# Nanobody design against the GpW protein of Selenomonas

Target, GpW protein: MARTVTTVQARLELYYEAERRILAGAQSYTIGNRQLTRANLAEIRKTISQLEDELEALMGKSRGISKRVVFMG

Starting nanobody, numbered sequentially along the chain: QVQLQESGGGLVQAGGSLRLSCAASGRTRFLNLMGWFRQAPGKEREFVTAILLSSGSTNYADSVKGRFTISRDNAKNTAYLQMNSLKPEDTAVYYCAGSAQSLTSDPSEYFYWGQGTQVTVSS

Folding the sequences together gives this model.
């Protein structure tokens, strides 16, 4: 299934919320069928970083593909 | 986690002018599209205007063309809406909105929303 700016951005916001709630003392936060806890904090942070990279790549694809081709001449 | 804060709303007489600001904070590197929507009581939210932070490209609803101007200050992560020749039908709550998307008037493509600022245009 193709990933879009909108779907990646929405998933990123879920993981930001999971991090925020767990750091503020919540016992768990559920995304999809996964229940995430403080024990998952390293995984949450890694997933955030991966989603941030993915969003940035998608934003570059939608912004500048044709411009980059012209300049690479 | 992008927060949008509107300011500049208020009461103004018909024919007058008002300038709205929308300041973005947080993870603004994922913010490329900023826009304004408005909602009058009992009506659906409607697109007013938007600007791409990357290029400065703009789109305006027909009802505001020639009267409203959107601009940006990338250094401040702020969009401005200059509203001239205001009419009573411009009375609404104005919402700043944003996303990482390309230029669009579709509210479903905007992920971040401000709390709204009231603009009231009296006769």
């Amino acid at each position: 299934m193709a990933r879009t700016v909108t779907t990646v951005q929405a998933r990123l916001e879920l993981y930001y919320e999971a991090e925020r709630r767990i750091l503020a003392g919540a016992q768990s936060y559920t995304i999809g069928n996964r229940q995430l806890t403080r024990a998952n904090l390293a995984e949450i942070r890694k997933t955030i970083s991966q989603l941030e990279d993915e969003l940035e790549a998608l934003m570059g694809k939608s912004r500048g593909i044709s411009k980059r081709v012209v300049f690479m001449g | 986690q992008v927060q949008l804060q509107e300011s500049g709303g208020g009461l103004v007489q018909a024919g007058g002018s008002l300038r709205l600001s929308c300041a973005a904070s947080g993870r603004t590197r994922f913010l490329n599209l900023m826009g304004w929507f408005r909602q009058a009581p009992g009506k659906e939210r409607e697109f007013v205007t938007a600007i791409l932070l990357s290029s400065g490209s703009t789109n305006y609803a027909d009802s505001v063309k020639g009267r409203f101007t959107i601009s940006r200050d990338n250094a401040k992560n702020t969009a401005y809406l200059q509203m001239n020749s205001l009419k009573p039908e411009d009375t609404a709550v104005y919402y700043c909105a944003g996303s990482a998307q390309s230029l669009t008037s579709d509210p479903s493509e905007y992920f971040y929303w401000g709390q709204g600022t009231q603009v009231t245009v009296s006769s």

All structures and binding effects described here were inferred by computation, not observed in experiments.

## 1. F111->Y

The F111->Y mutant was predicted to bind about as well as the starting sequence. The replacement added a hydroxyl to a ring in the binder's CDR3. Neither version docked convincingly, so there were no contacts to compare, and the starting design remained the parent sequence.

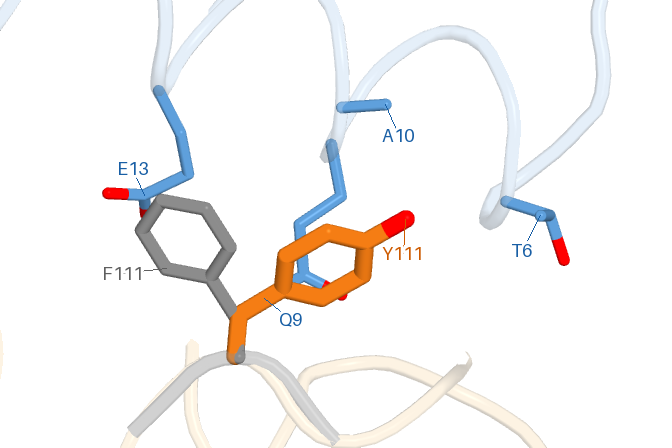
F111->Y near target T6, Q9, A10 and E13, with the old binder laid onto the new pose (old side chain gray, new orange, target residues blue). Throughout, dashed lines are the polar contacts of just the one model drawn; some don't hold up in repeat predictions, and the text doesn't count them.

## 2. R27->W and N32->W

Given R27->W and N32->W, predicted binding dropped. Two polar CDR1 residues became bulky aromatics, but with no reliable placement before or after, contacts could not explain the decline. Both replacements were discarded.

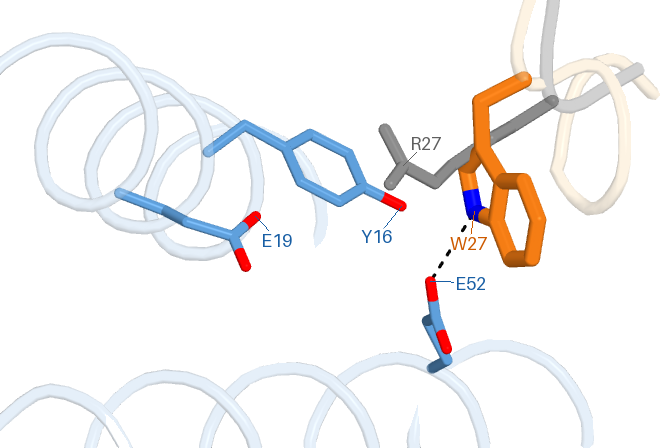
R27->W beside target Y16, E19 and E52.

## 3. Y112->N

With Y112->N, the binder was a far stronger predicted hit than the parent sequence. A credible complex emerged, in which N112 of CDR3 hydrogen-bonded to target E13. A short amide is a good donor to a carboxylate, which may have helped settle the loop against the target helix. This mutant became the parent sequence.

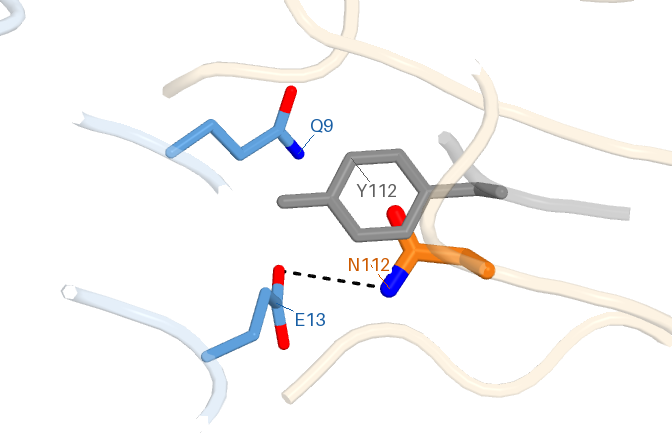
Y112->N with target Q9 and E13.

## 4. F30->G and S99->Y

The mutant carrying F30->G and S99->Y was expected to bind far worse, and it no longer docked reliably. In the parent sequence, F30 of CDR1 had rested against target L12, E52, L55, E56 and M59, while S99 of CDR3 hydrogen-bonded to target Q9. Either removing the ring or enlarging the serine could have been responsible. Neither change was kept.

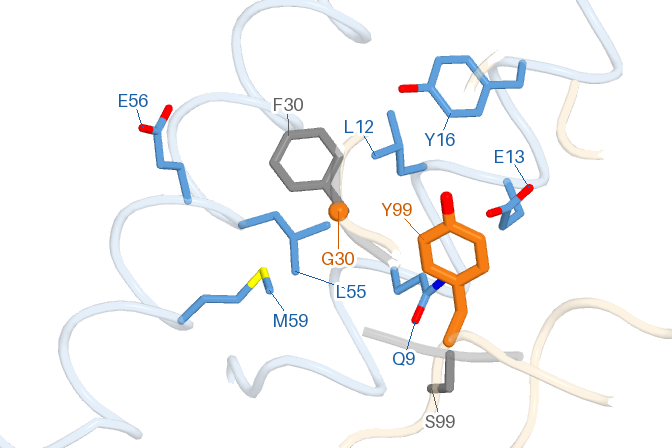
F30->G and S99->Y laid onto the earlier design's pose, with target Q9, L12, E13, Y16, L55, E56 and M59.

## 5. N112->F

Modelled binding fell with N112->F. The CDR3 ring lay against target Q9 and E13 but could not reproduce the amide's hydrogen bond to E13.

Elsewhere, binder R27, the F30 backbone and E109 gained hydrogen bonds to target Y16, Q9 and T6, respectively. Binder Q1 lost its hydrogen bond to target E17, R27 its salt bridge to E19, and F30 its contact with M59. Asparagine had outperformed both aromatics at 112, suggesting a preference for a small polar group, and it stayed.

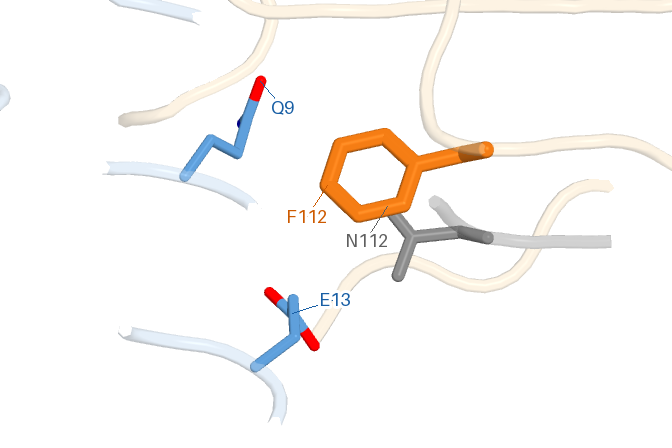
N112->F with target Q9 and E13.

## 6. F30->I and N32->L

The binder with F30->I and N32->L was a much weaker predicted hit, without a dependable placement. In CDR1, F30 had covered the target patch around L12, L55 and M59, whereas N32 only grazed M59. Beta-branched isoleucine may have fitted that patch poorly, or leucine at 32 may have disturbed the loop. The pair was dropped.

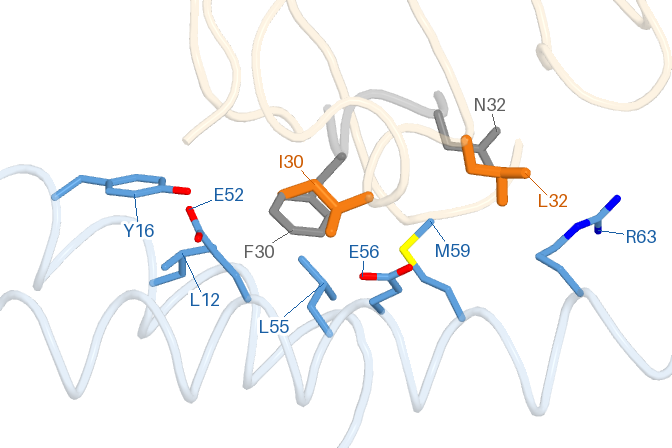
F30->I and N32->L with target L12, Y16, E52, L55, E56, M59 and R63.

## 7. R29->G and Q101->R

The R29->G, Q101->R mutant was computed to bind far worse, and its docking became uncertain. Glycine removed the salt bridge from CDR1 to target E56. Arginine put a longer, charged side chain where Q101 of CDR3 had hydrogen-bonded to target T6. Either could have been costly, and the parent sequence stood.

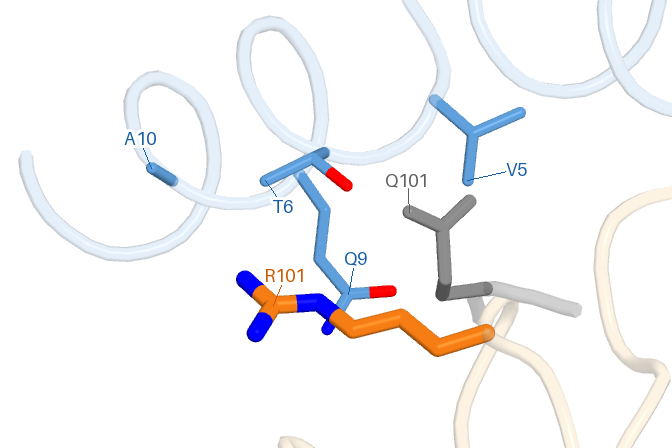
Q101->R near target V5, T6, Q9 and A10.

## 8. S99->G and A100->V

With S99->G and A100->V in CDR3, predicted binding declined. G99 had no persistent contact to replace the serine's hydrogen bond to target Q9. A100 had bonded to Q9 through its backbone and nestled against target L55 and M59, while V100 instead leaned on V5 and Q9.

Binder Q101 gained contact with target V5, and E109 a hydrogen bond to T6, but these apparently did not compensate for the lost bonds to Q9. Both replacements were rejected.

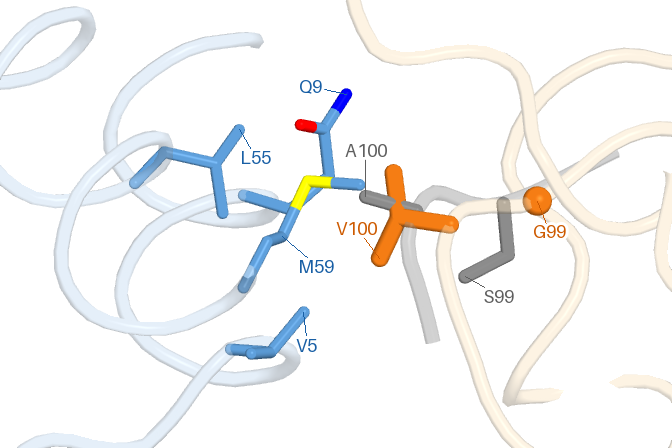
A100->V and S99->G with target V5, Q9, L55 and M59.

## 9. F30->L and S54->N

Carrying F30->L and S54->N, the binder was a stronger predicted hit than the parent sequence. L30 of CDR1 retained the contacts with target E52, L55 and E56 but gave up L12 and M59. In CDR2, N54 touched target R68, where serine had made no lasting contact.

The binder also shifted. Its R27 left target Y16 and E19, lay against E52 and gained a salt bridge to D53. Its Q1 exchanged a hydrogen bond to target E17 for a backbone bond to E52. Seating arginine among these acids plausibly helped, though neither replacement could be credited alone. Both entered the parent sequence.

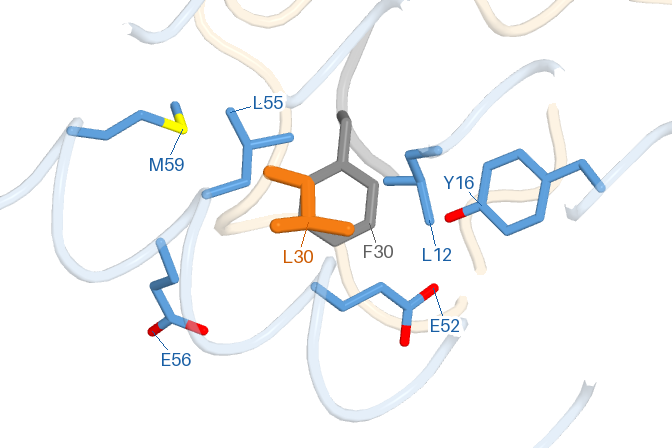
F30->L with target L12, Y16, E52, L55, E56 and M59.

## 10. R27->S and S99->H

The mutant with R27->S and S99->H was predicted to bind much less well, and no trustworthy complex formed. R27 of CDR1 had made salt bridges to target E52, D53 and E56, which a short, neutral serine cannot supply. Histidine also replaced the small CDR3 hydroxyl that bonded to target Q9. The effects were inseparable, and neither replacement was retained.

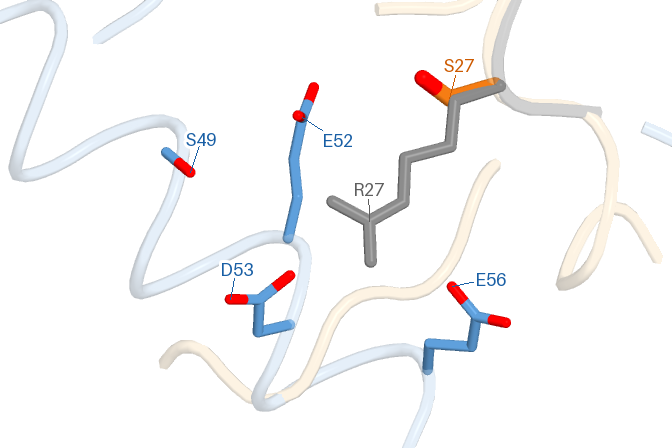
R27->S laid onto the earlier design's pose, with target S49, E52, D53 and E56.

## 11. A100->W

Given A100->W, computed binding dropped sharply. Alanine in CDR3 had fitted against target L55 and M59, with a backbone hydrogen bond to Q9. Tryptophan instead lay along Q9, L12, E13 and Y16, and the binder moved.

Binder R27 gained hydrogen bonds to target S49, but R29 lost its contact and salt bridge with E56, and S99 its bond to Q9. As the valine mutant had also hinted, position 100 seemed to have little spare room. Alanine stayed.

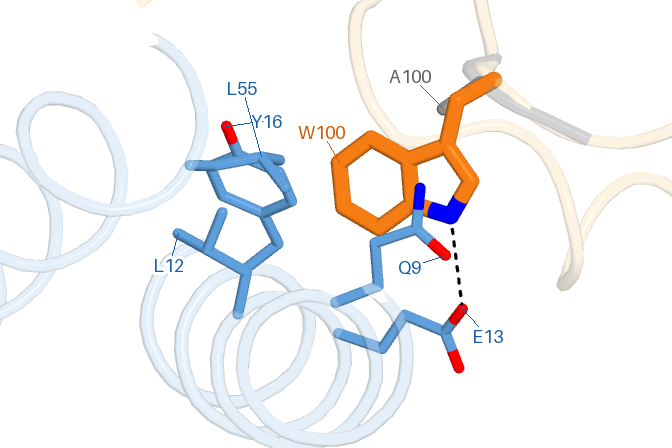
A100->W with target Q9, L12, E13, Y16 and L55, the old binder laid onto the new pose.

## 12. G26->S and S108->Y

With G26->S and S108->Y, the binder was a far weaker predicted hit and could not be placed reliably. G26 of CDR1 had only brushed target G73, and S108 of CDR3 had only brushed E13. Such marginal contacts did not explain the loss, though altered loop shape might. Both were discarded.

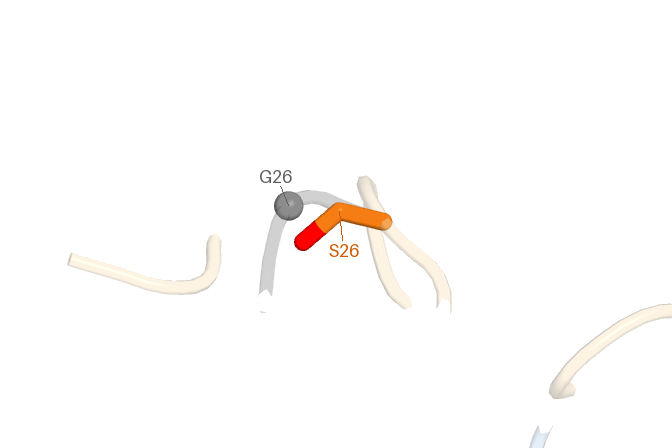
G26->S laid onto the earlier design's pose, with no target residue close enough to draw.

## 13. L30->Y

The L30->Y mutant was expected to bind far worse, and it lacked a convincing binding mode. Leucine in CDR1 had sat against target L55 and the side chains of E52 and E56. Phenylalanine had been accommodated in an earlier parent sequence, so the added hydroxyl, or a ring's fit in the shifted arrangement, may have been the difficulty. L30 remained.

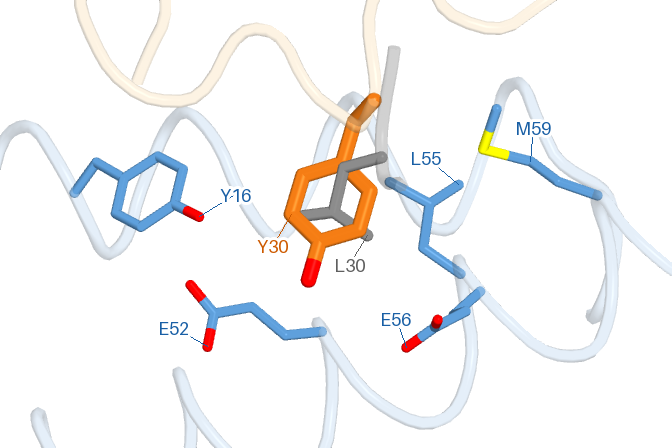
L30->Y with target Y16, E52, L55, E56 and M59.

## 14. E109->L and F111->I

Predicted binding rose with E109->L and F111->I in CDR3. Position 109 kept its hydrogen bond to target Q9, which used the backbone and did not need glutamate. Like phenylalanine, I111 contacted target Q9, L12 and E13, but it reached Y16 instead of L55. Binder Q101 no longer rested against Q9.

Removing a negative charge near an acidic surface may have helped, as may the fit of isoleucine along the helix. The two were not tested separately, and both joined the parent sequence.

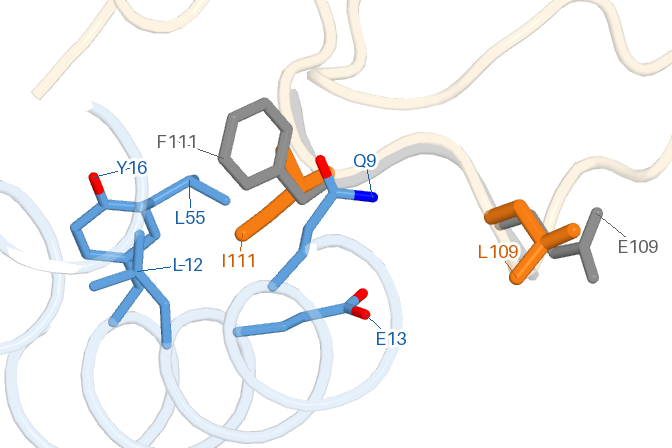
F111->I and E109->L with target Q9, L12, E13, Y16 and L55.

## 15. R27->N and Q101->D

The binder with R27->N and Q101->D was a much weaker modelled hit, with no settled position on the target. Asparagine in CDR1 could not form arginine's salt bridges to target E52, D53 and E56. Aspartate placed a charge where the neutral CDR3 amide had bonded to target T6. Either could account for the decline, and neither was adopted.

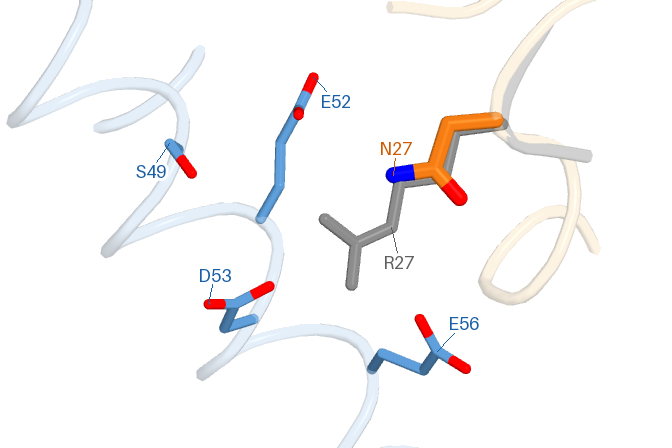
R27->N laid onto the earlier design's pose, with target S49, E52, D53 and E56.

## 16. Q101->N

The Q101->N mutant was predicted to bind about as well as the parent sequence. The shorter CDR3 amide still lay against target T6 and hydrogen-bonded to it, suggesting that the polar group mattered more than its exact reach. With no clear gain, Q101 was kept.

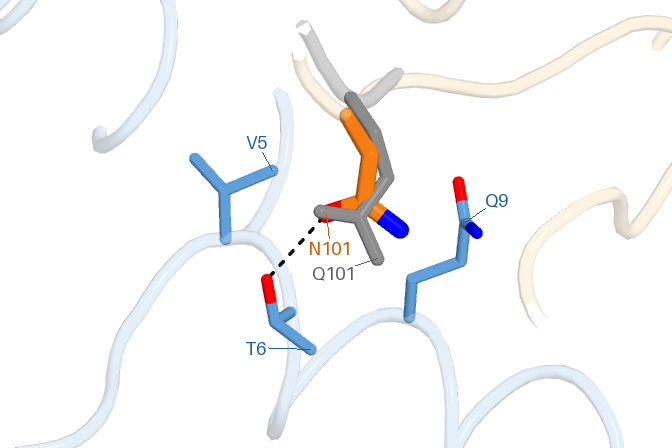
Q101->N with target V5, T6 and Q9.

## 17. Y110->V

Given Y110->V, predicted binding fell steeply and the docking became unreliable. Y110 had made only glancing contact with target E13, too little to explain the result. Its ring may have supported the conformation of CDR3. Tyrosine was retained.

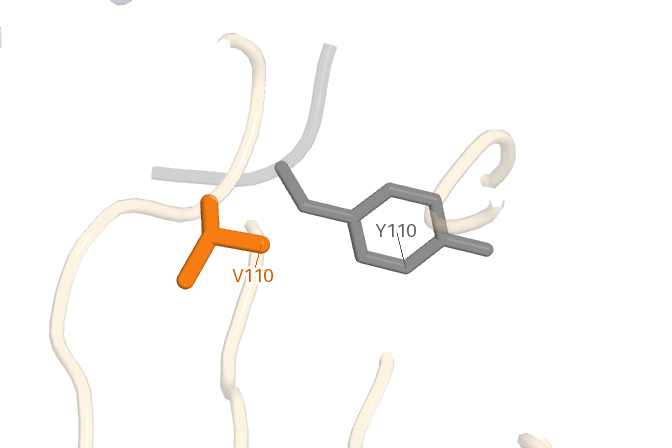
Y110->V, with no target residue close enough to draw.

## 18. L30->P and N32->L

With L30->P and N32->L in CDR1, the binder was a far weaker predicted hit and had no credible placement. Proline removed the leucine that met target E52, L55 and E56, and it would also constrain the backbone. N32 had only grazed target M59, but N32->L had appeared in mutant 6 as well, so position 30 could not take all the blame. The parent sequence was unchanged.

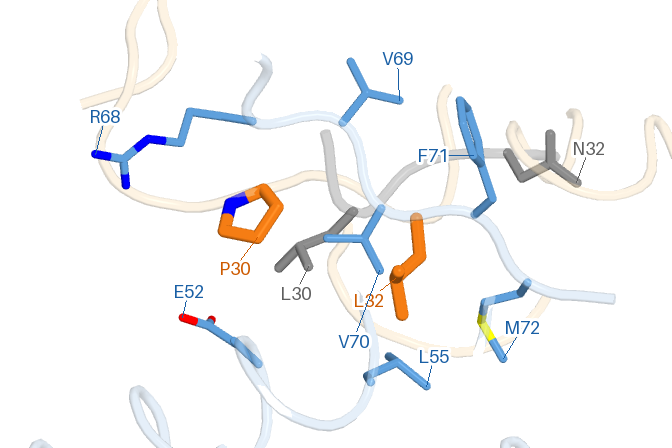
L30->P and N32->L with target E52, L55, R68, V69, V70, F71 and M72.

## The best design and what the target wants

Mutant 14 was the best design, carrying F30->L, S54->N, E109->L, F111->I and Y112->N. It was predicted to bind far better than the start, although confidence in its interface was only moderate.

Final nanobody: QVQLQESGGGLVQAGGSLRLSCAASGRTRLLNLMGWFRQAPGKEREFVTAILLNSGSTNYADSVKGRFTISRDNAKNTAYLQMNSLKPEDTAVYYCAGSAQSLTSDPSLYINWGQGTQVTVSS

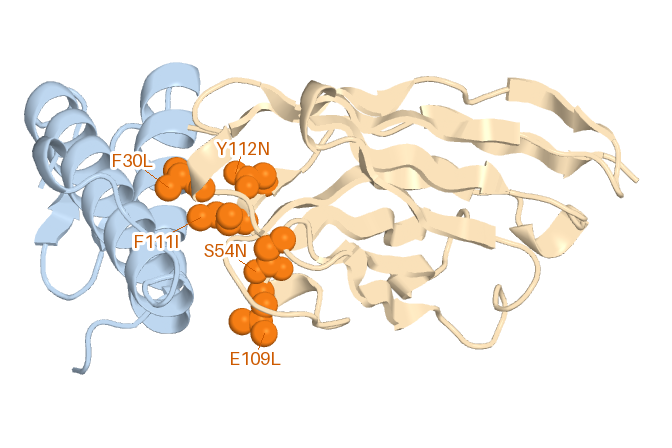
The final complex, with the target pale blue, the binder pale orange and side chains that differ from the start as orange spheres.

In CDR1, the predictions favored positive charge and a modest hydrophobic side chain. Binder R27 paired with target E52, D53 and E56, R29 with E56, and L30 sat against E52, L55 and E56. Framework Q1 added contact with target Y16 and a backbone hydrogen bond to E52.

In CDR3, they favored compact residues around target Q9, which bonded to binder S99 and the backbones of A100 and L109. A100 also fitted against target L55 and M59. A neutral amide at 101 suited target T6, and aliphatic I111 covered Q9, L12, E13 and Y16. Asparagine was preferred to an aromatic at 112, although its bond to E13 was not among the final design's main contacts.

The clearest changes to avoid, each predicted to be harmful alone, were tryptophan at 100, tyrosine at 30, valine at 110 and an aromatic at 112. Removing either CDR1 arginine, replacing N32 or S99, and introducing charge at 101 also fared poorly, but only in paired replacements, so those cautions were less certain.